Researcher: The starting design is a nanobody against the excreted virulence factor EspC from Micromonospora, with both chains numbered sequentially rather than by an antibody scheme.

Target: MPPLSLQPLPRPGCREALAVIDRYVRSAGSTELSQQAAAMEAYQGMMRASSAAEGAVKTVTVDLSRDFQNMGFILSGMVFGDYAEAQAKTSRDAQTLRDVCASHDN

Starting nanobody: QVQLVESGGGLVQAGGSLRLSCAASGSVSSIAAMGWYRQAPGKERELVAAIIIDNGRTYYADSVKGRFTISRDNAKNTVYLQMNSLKPEDTAVYYCAALFMDTYQLYWGQGTQVTVSS

The predicted pose of the binder on its target:
């Protein structure tokens, strides 16, 4: 497989952060336990992505890491919150990530 | 292996104060949050207060806001619950709880009785 694609490198952190979102969606499932595990794994993955990120990508990946942590903590019973509202915020921030990562093809 | 040891419970008159302590020992490096639950006779166990380890944010049940304060001694992996202006409705067994990041499960202490007499 030749590396003929000369696409500019994605903004730092974008590839890893988008992969975290994809894995979360695929692994969350329908049970509370699987949703909790997926959220906490996504929190950890997004923290790793944010450590490499800069600028607007860093801002949104930090927000997403908090979103996933909040979702996981609500499901675990250690944080008060409306899970549906937490999911909605995560979905909005995930869309912001896609927009931010698509707007700069460096 | 983690162990949570509560202390500080007891009998107190309404309007009084107590301070609960919870010391975590063992494999404590992956604790993500610590907090206090309580269970009154005939009721379900409920979250009272929690503190998030990595940023220090605190959360409280509405019934205790302004009266209870959760705090943490970072060096000792110990959390405290300062309970002021106690009411008979606060009578319960209080359980320390710790959320572990690697298992995503709560671990519980044995509980400490708090009894508030009118």
């Amino acid at each position: 497989m030749p590396p003929l694609s000369l696409q500019p490198l994605p903004r730092p952190g974008c590839r890893e952060a988008l992969a975290v979102i994809d894995r979360y969606v695929r692994s969350a499932g329908s049970t509370e336990l699987s949703q909790q595990a997926a959220a906490m794994e996504a929190y950890q993955g997004m923290m790793r992505a944010s450590s490499a990120a800069e600028g607007a990508v860093k801002t949104v990946t930090v927000d997403l890491s908090r979103d996933f942590q909040n979702m996981g903590f609500i499901l675990s019973g250690m944080v008060f919150g409306d899970y549906a509202e937490a999911q909605a915020k995560t979905s909005r921030d995930a869309q912001t990530l896609r927009d931010v990562c698509a707007s700069h093809d460096n | 292996q983690v162990q949570l040891v509560e202390s500080g419970g007891g009998l107190v008159q309404a309007g009084g104060s107590l301070r609960l302590s919870c010391a975590a020992s063992g494999s404590v490096s992956s604790i993500a949050a610590m907090g206090w639950y309580r269970q009154a006779p005939g009721k379900e166990r409920e979250l009272v207060a929690a503190i998030i380890i990595d940023n220090g944010r605190t959360y409280y049940a509405d019934s205790v806001k302004g009266r209870f304060t959760i705090s943490r001694d970072n060096a000792k992996n110990t959390v405290y619950l300062q309970m002021n202006s106690l009411k008979p409705e606060d009578t319960a067994v209080y359980y320390c709880a710790a959320l572990f990041m690697d298992t995503y499960q709560l671990y519980w202490g044995q509980g400490t009785q708090v009894t508030v007499s009118s």

How does it sit on the target?

Modeller: The prediction finds no reliable placement for it. Every structure and outcome here is computed, with nothing measured in a lab.

Researcher: Assume isoleucine goes in place of the nanobody's Ala97, in CDR3, which has no defined contacts yet. Is binding predicted to drop?

Modeller: No, it's predicted to rise. Ile97 rests against the target's loop residue Met78, and the larger hydrophobic side chain probably provides an anchor. This mutant becomes the baseline.

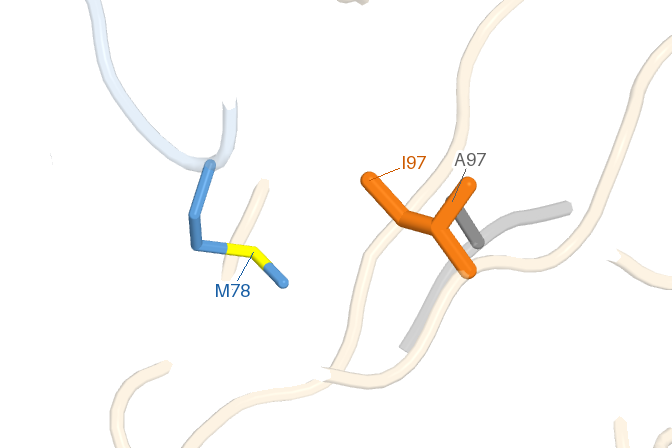
Isoleucine in place of Ala97 near Met78, with the old side chain gray, the new one orange and the target's residues blue. These views use one predicted model apiece and draw its polar contacts as dashes; a bond that most other predictions lack is treated as absent in the text.

Researcher: Ala33, in CDR1, touches the target's Phe73 and Met78. Determine whether predicted binding rises with glycine in its place.

Modeller: Yes, it rises. Gly33 only grazes Met78, and the nanobody's Leu47 loses contact with that residue. Fewer contacts don't explain a gain, though removing the methyl may ease crowding. The glycine is carried forward.

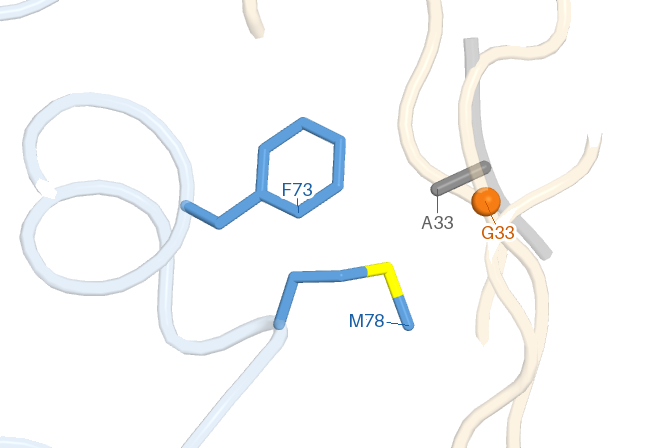
Glycine in place of Ala33, with the target's Phe73 and Met78.

Researcher: How does valine in place of Gly33, which just brushes the target's Met78, fare against the baseline?

Modeller: It fares far worse in the prediction, and the nanobody has no dependable placement. A branched side chain probably needs more room than this spot offers.

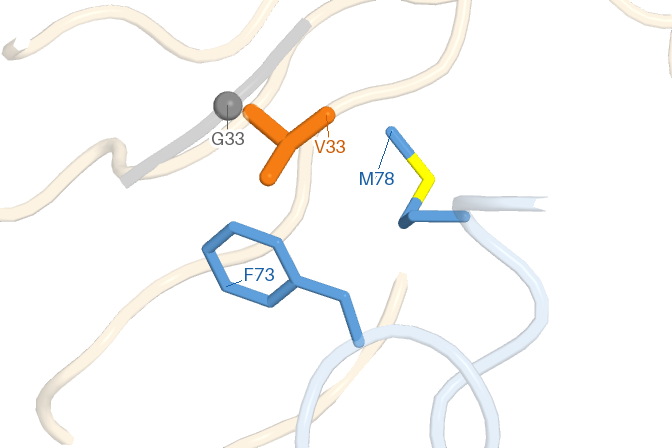
Valine in place of Gly33, with the target's Phe73 and Met78.

Researcher: Assume glutamine in place of Leu106, a CDR3 residue lying against the target's Gly77. Is binding predicted to drop?

Modeller: Yes, sharply, and the pose becomes uncertain. A polar amide is likely a poor substitute for leucine's nonpolar surface against this loop.

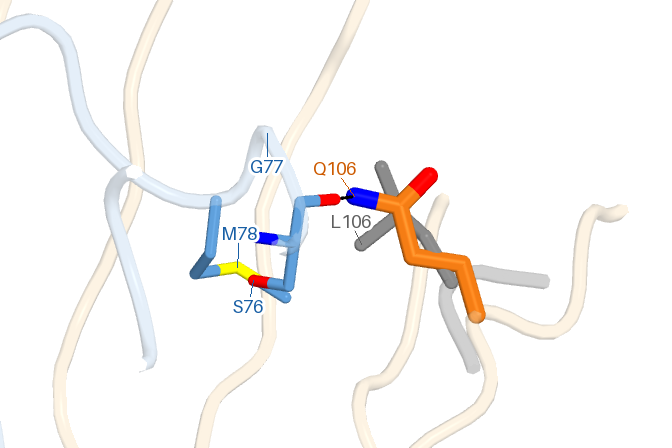
Glutamine in place of Leu106, with the target's Ser76, Gly77 and Met78.

Researcher: Does predicted binding rise with aspartate in place of Gly33, at the edge of the target's Met78?

Modeller: No, it falls steeply, with no settled pose. Aspartate would add both bulk and charge beside a hydrophobic residue, and either could be costly.

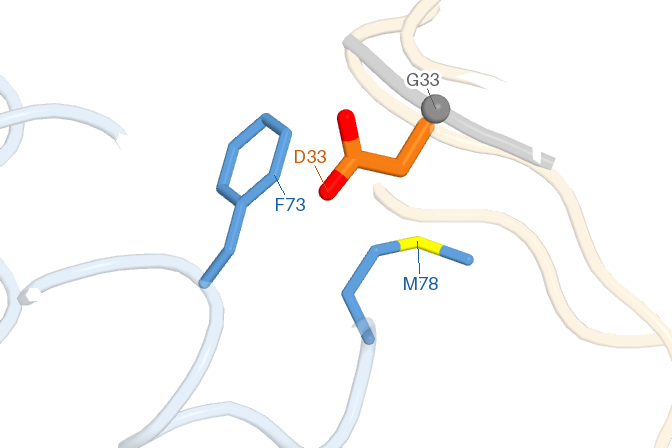
Aspartate in place of Gly33, laid onto the earlier design's pose, with the target's Phe73 and Met78.

Researcher: Met101, in CDR3, lies against the target's helical residues Met40, Tyr43 and Gln44. How does lysine in its place compare?

Modeller: It's predicted to fare worse. Lys101 keeps only a faint touch on Gln44, although the nanobody's Leu47 regains the target's Met78. Lysine has the length, but its charged tip probably suits this largely nonpolar patch poorly.

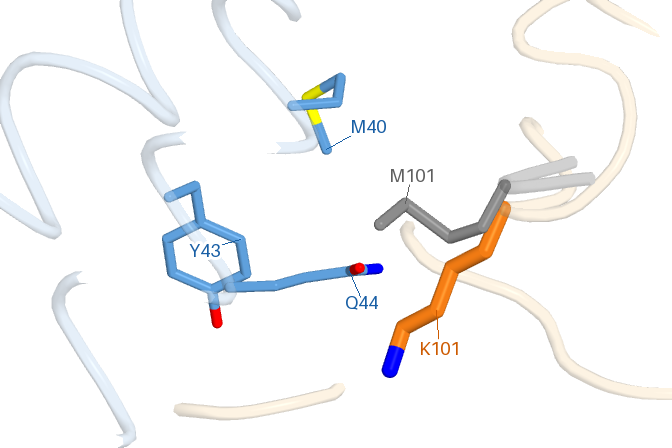
Lysine in place of Met101, with the target's Met40, Tyr43 and Gln44.

Researcher: Suppose phenylalanine goes in place of Gly35, a CDR1 residue that skims the target's Met78. Is binding predicted to drop?

Modeller: Yes, by a wide margin, and no trustworthy pose emerges. The ring may fill space that the target's loop needs.

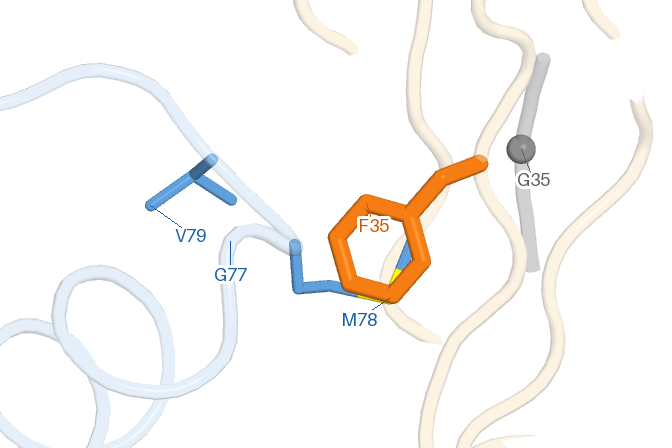
Phenylalanine in place of Gly35, laid onto the earlier design's pose, with the target's Gly77, Met78 and Val79.

Researcher: Determine whether predicted binding rises with proline in place of Leu106, which contacts the target's Gly77.

Modeller: No, it falls, and the placement is unreliable. Proline lacks leucine's reach and constrains the backbone, which may distort CDR3.

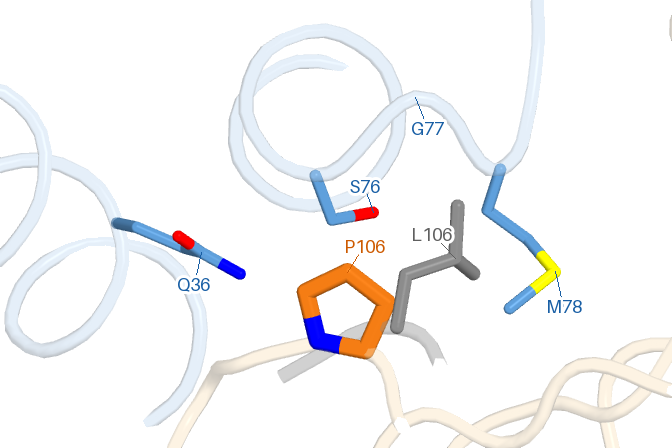
Proline in place of Leu106, with the target's Gln36, Ser76, Gly77 and Met78.

Researcher: Ile52, in CDR2, leans on the target's Phe73. How does methionine in its place fare?

Modeller: Worse than the baseline, by prediction. Met52 still meets Phe73, so the contacts don't explain it. Isoleucine's stiffer, branched shape may simply fit better.

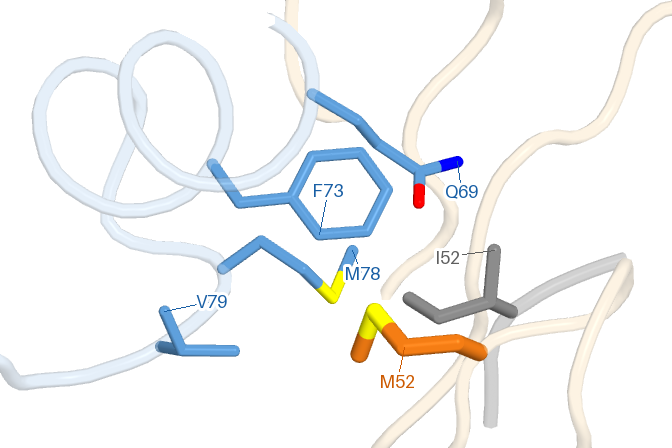
Methionine in place of Ile52, with the target's Gln69, Phe73, Met78 and Val79.

Researcher: Assume phenylalanine in place of Leu106, next to the target's Gly77. Is binding predicted to drop?

Modeller: Yes, it's predicted to drop, even though Phe106 spreads across Ser76, Gly77 and Met78. Touching more residues need not mean fitting better. Taken with glutamine and proline, this suggests the site prefers leucine's size and shape as well as its nonpolar character.

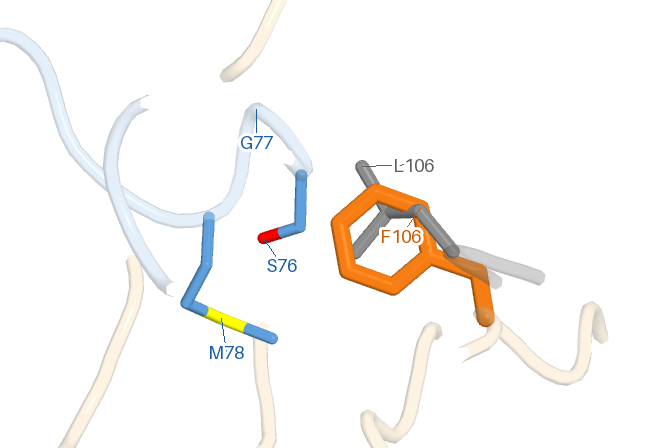
Phenylalanine in place of Leu106, with the target's Ser76, Gly77 and Met78.

Researcher: Does predicted binding rise with asparagine in place of Gly33, which lightly touches the target's Met78?

Modeller: No, it falls a long way, leaving the pose unresolved. Alanine, valine, aspartate and asparagine all trail glycine here, so lack of space is a likelier cause than charge.

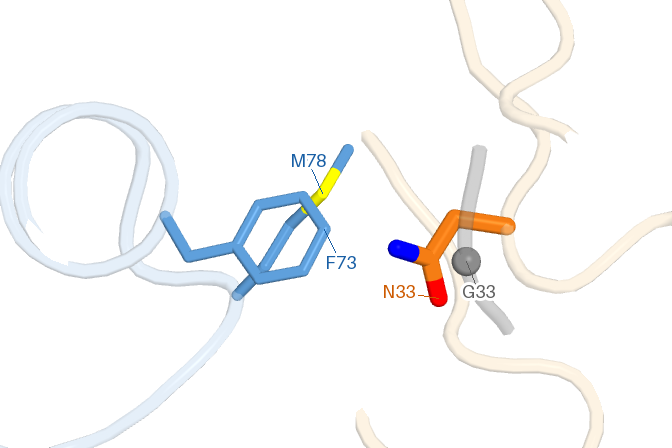
Asparagine in place of Gly33, with the target's Phe73 and Met78.

Researcher: Tyr104, in CDR3, makes a backbone hydrogen bond with the target's Gln36 and rests on Ala37 and Met40. How does lysine in its place fare?

Modeller: Far better, in the prediction. Lys104 keeps those contacts and also reaches the target's Glu41, forming a salt bridge. Its long stem can cover the helix while its positive tip pairs with the acid, which probably drives the gain. Elsewhere, the nanobody's Tyr59, Leu99 and Met101 pick up the target's Phe80, Met40 and Phe73, respectively. This is the new baseline.

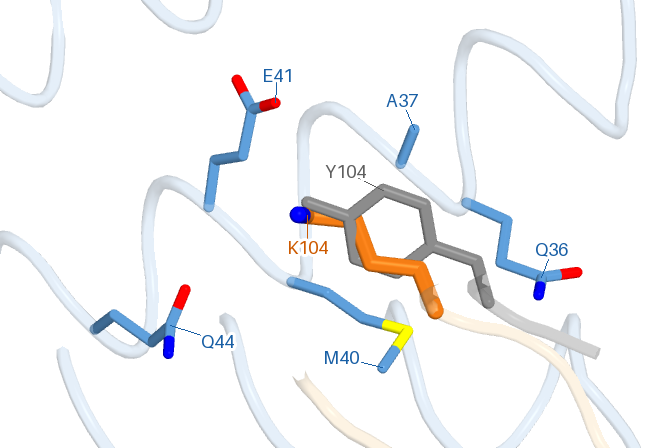
Lysine in place of Tyr104, with the target's Gln36, Ala37, Met40, Glu41 and Gln44.

Researcher: Assume asparagine in place of Asp102, a CDR3 residue with no consistent target contact. Is binding predicted to drop?

Modeller: No, it's predicted to stay about level. Asn102 makes no lasting contact either, so the charge here seems to matter little. The baseline keeps aspartate.

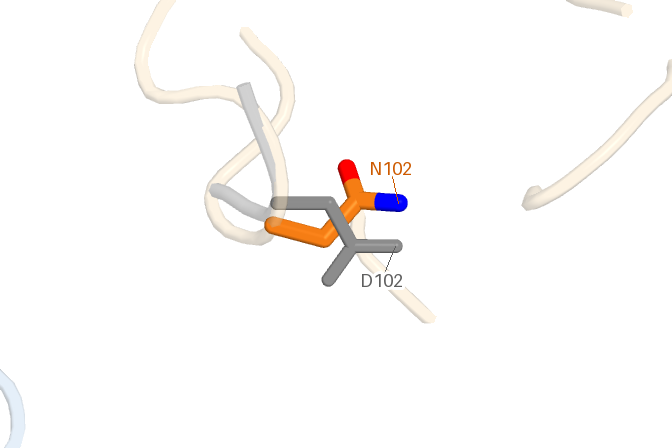
Asparagine in place of Asp102, with no target residue close enough to be drawn.

Researcher: Met101 now touches the target's Met40, Tyr43, Gln44 and Phe73. Determine whether predicted binding rises with threonine in its place.

Modeller: No, it falls heavily. Thr101 only brushes Gln44, while the nanobody's Ile52 and Tyr59 lose the target's Val79 and Phe80, respectively. With threonine short and lysine charged, the site appears to need both length and a nonpolar end.

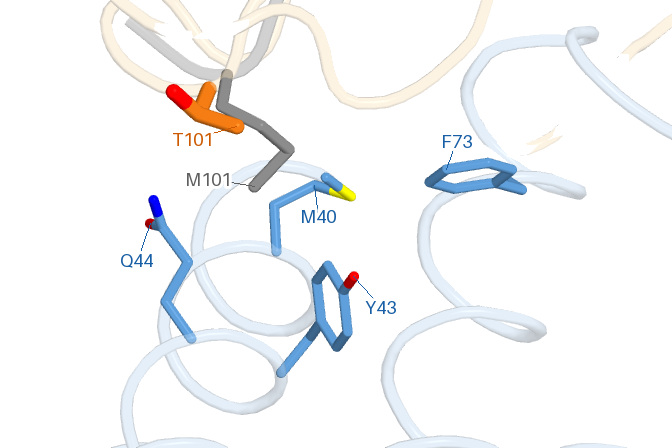
Threonine in place of Met101, with the target's Met40, Tyr43, Gln44 and Phe73.

Researcher: How does phenylalanine fare in place of Lys104, which contacts the target's Gln36, Ala37 and Met40 and pairs with Glu41?

Modeller: It's predicted to fare far worse. Phe104 retains the backbone hydrogen bond and the contacts with Ala37 and Met40, but loses Glu41. The nanobody's Leu106 gains the target's Ser76, while its Ile52, Tyr59 and Leu99 let go of Val79, Phe80 and Met40, respectively. Both aromatic residues trail lysine, which supports the salt bridge as the reason.

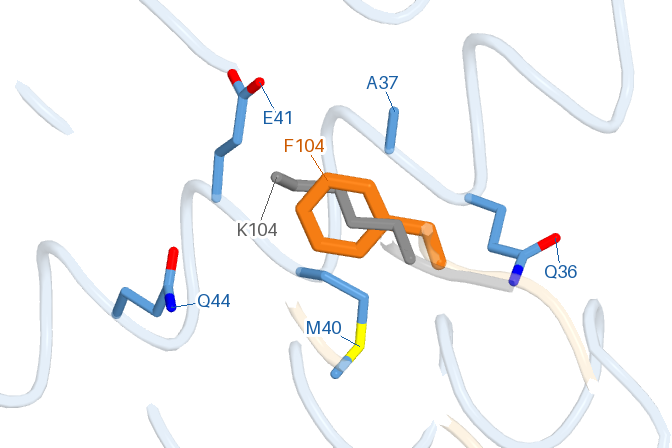
Phenylalanine in place of Lys104, with the target's Gln36, Ala37, Met40, Glu41 and Gln44.

Researcher: Assume proline in place of Leu106, which in this baseline rests on the target's Met78. Is binding predicted to drop?

Modeller: Yes, greatly, and the pose is again uncertain. Having Lys104 apparently cannot offset proline's short reach or rigid backbone.

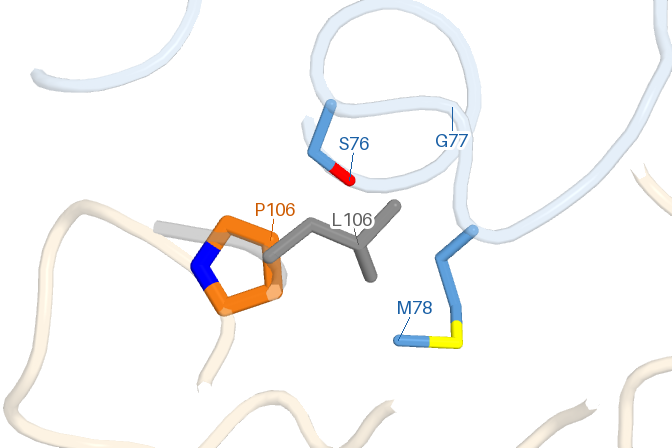
Proline in place of Leu106 in the Lys104 design, with the target's Ser76, Gly77 and Met78.

Researcher: Which design comes out best overall?

Modeller: The one with isoleucine in place of Ala97, glycine in place of Ala33 and lysine in place of Tyr104. It is predicted to bind far better than the start, though confidence in its interface is only moderate.

Final nanobody: QVQLVESGGGLVQAGGSLRLSCAASGSVSSIAGMGWYRQAPGKERELVAAIIIDNGRTYYADSVKGRFTISRDNAKNTVYLQMNSLKPEDTAVYYCIALFMDTKQLYWGQGTQVTVSS

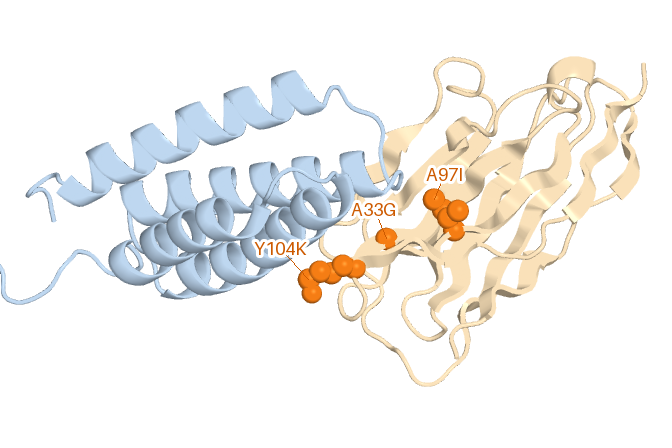
The whole final complex, with the target pale blue, the nanobody pale orange and side chains that differ from the start as orange spheres.

Researcher: What does this target want from a binder?

Modeller: The predictions favor hydrophobic cover for the target's loop from Gly77 to Phe80. The nanobody's Ile97, Leu106, Leu99 and Ala50 surround Met78, its Ile52 spans Phe73 and Val79, and its Leu47, Tyr59 and Ala61 meet Phe80. On the target's helices, they favor a long nonpolar side chain such as the nanobody's Met101 over Met40, Tyr43 and Phe73, and a long positive one, Lys104, reaching Glu41.

The nanobody's Tyr37 also hydrogen-bonds to the target's Gly77 backbone, and its Asp54 to Tyr43, while its Arg57 sits near the like-charged Arg66. No mutant tests those three.

The predictions favor keeping glycine at nanobody positions 33 and 35, isoleucine at 52 and leucine at 106. They weigh against bulk at those glycines, a short or charged residue at 101, an aromatic ring at 104, and a polar, rigid or oversized replacement at 106.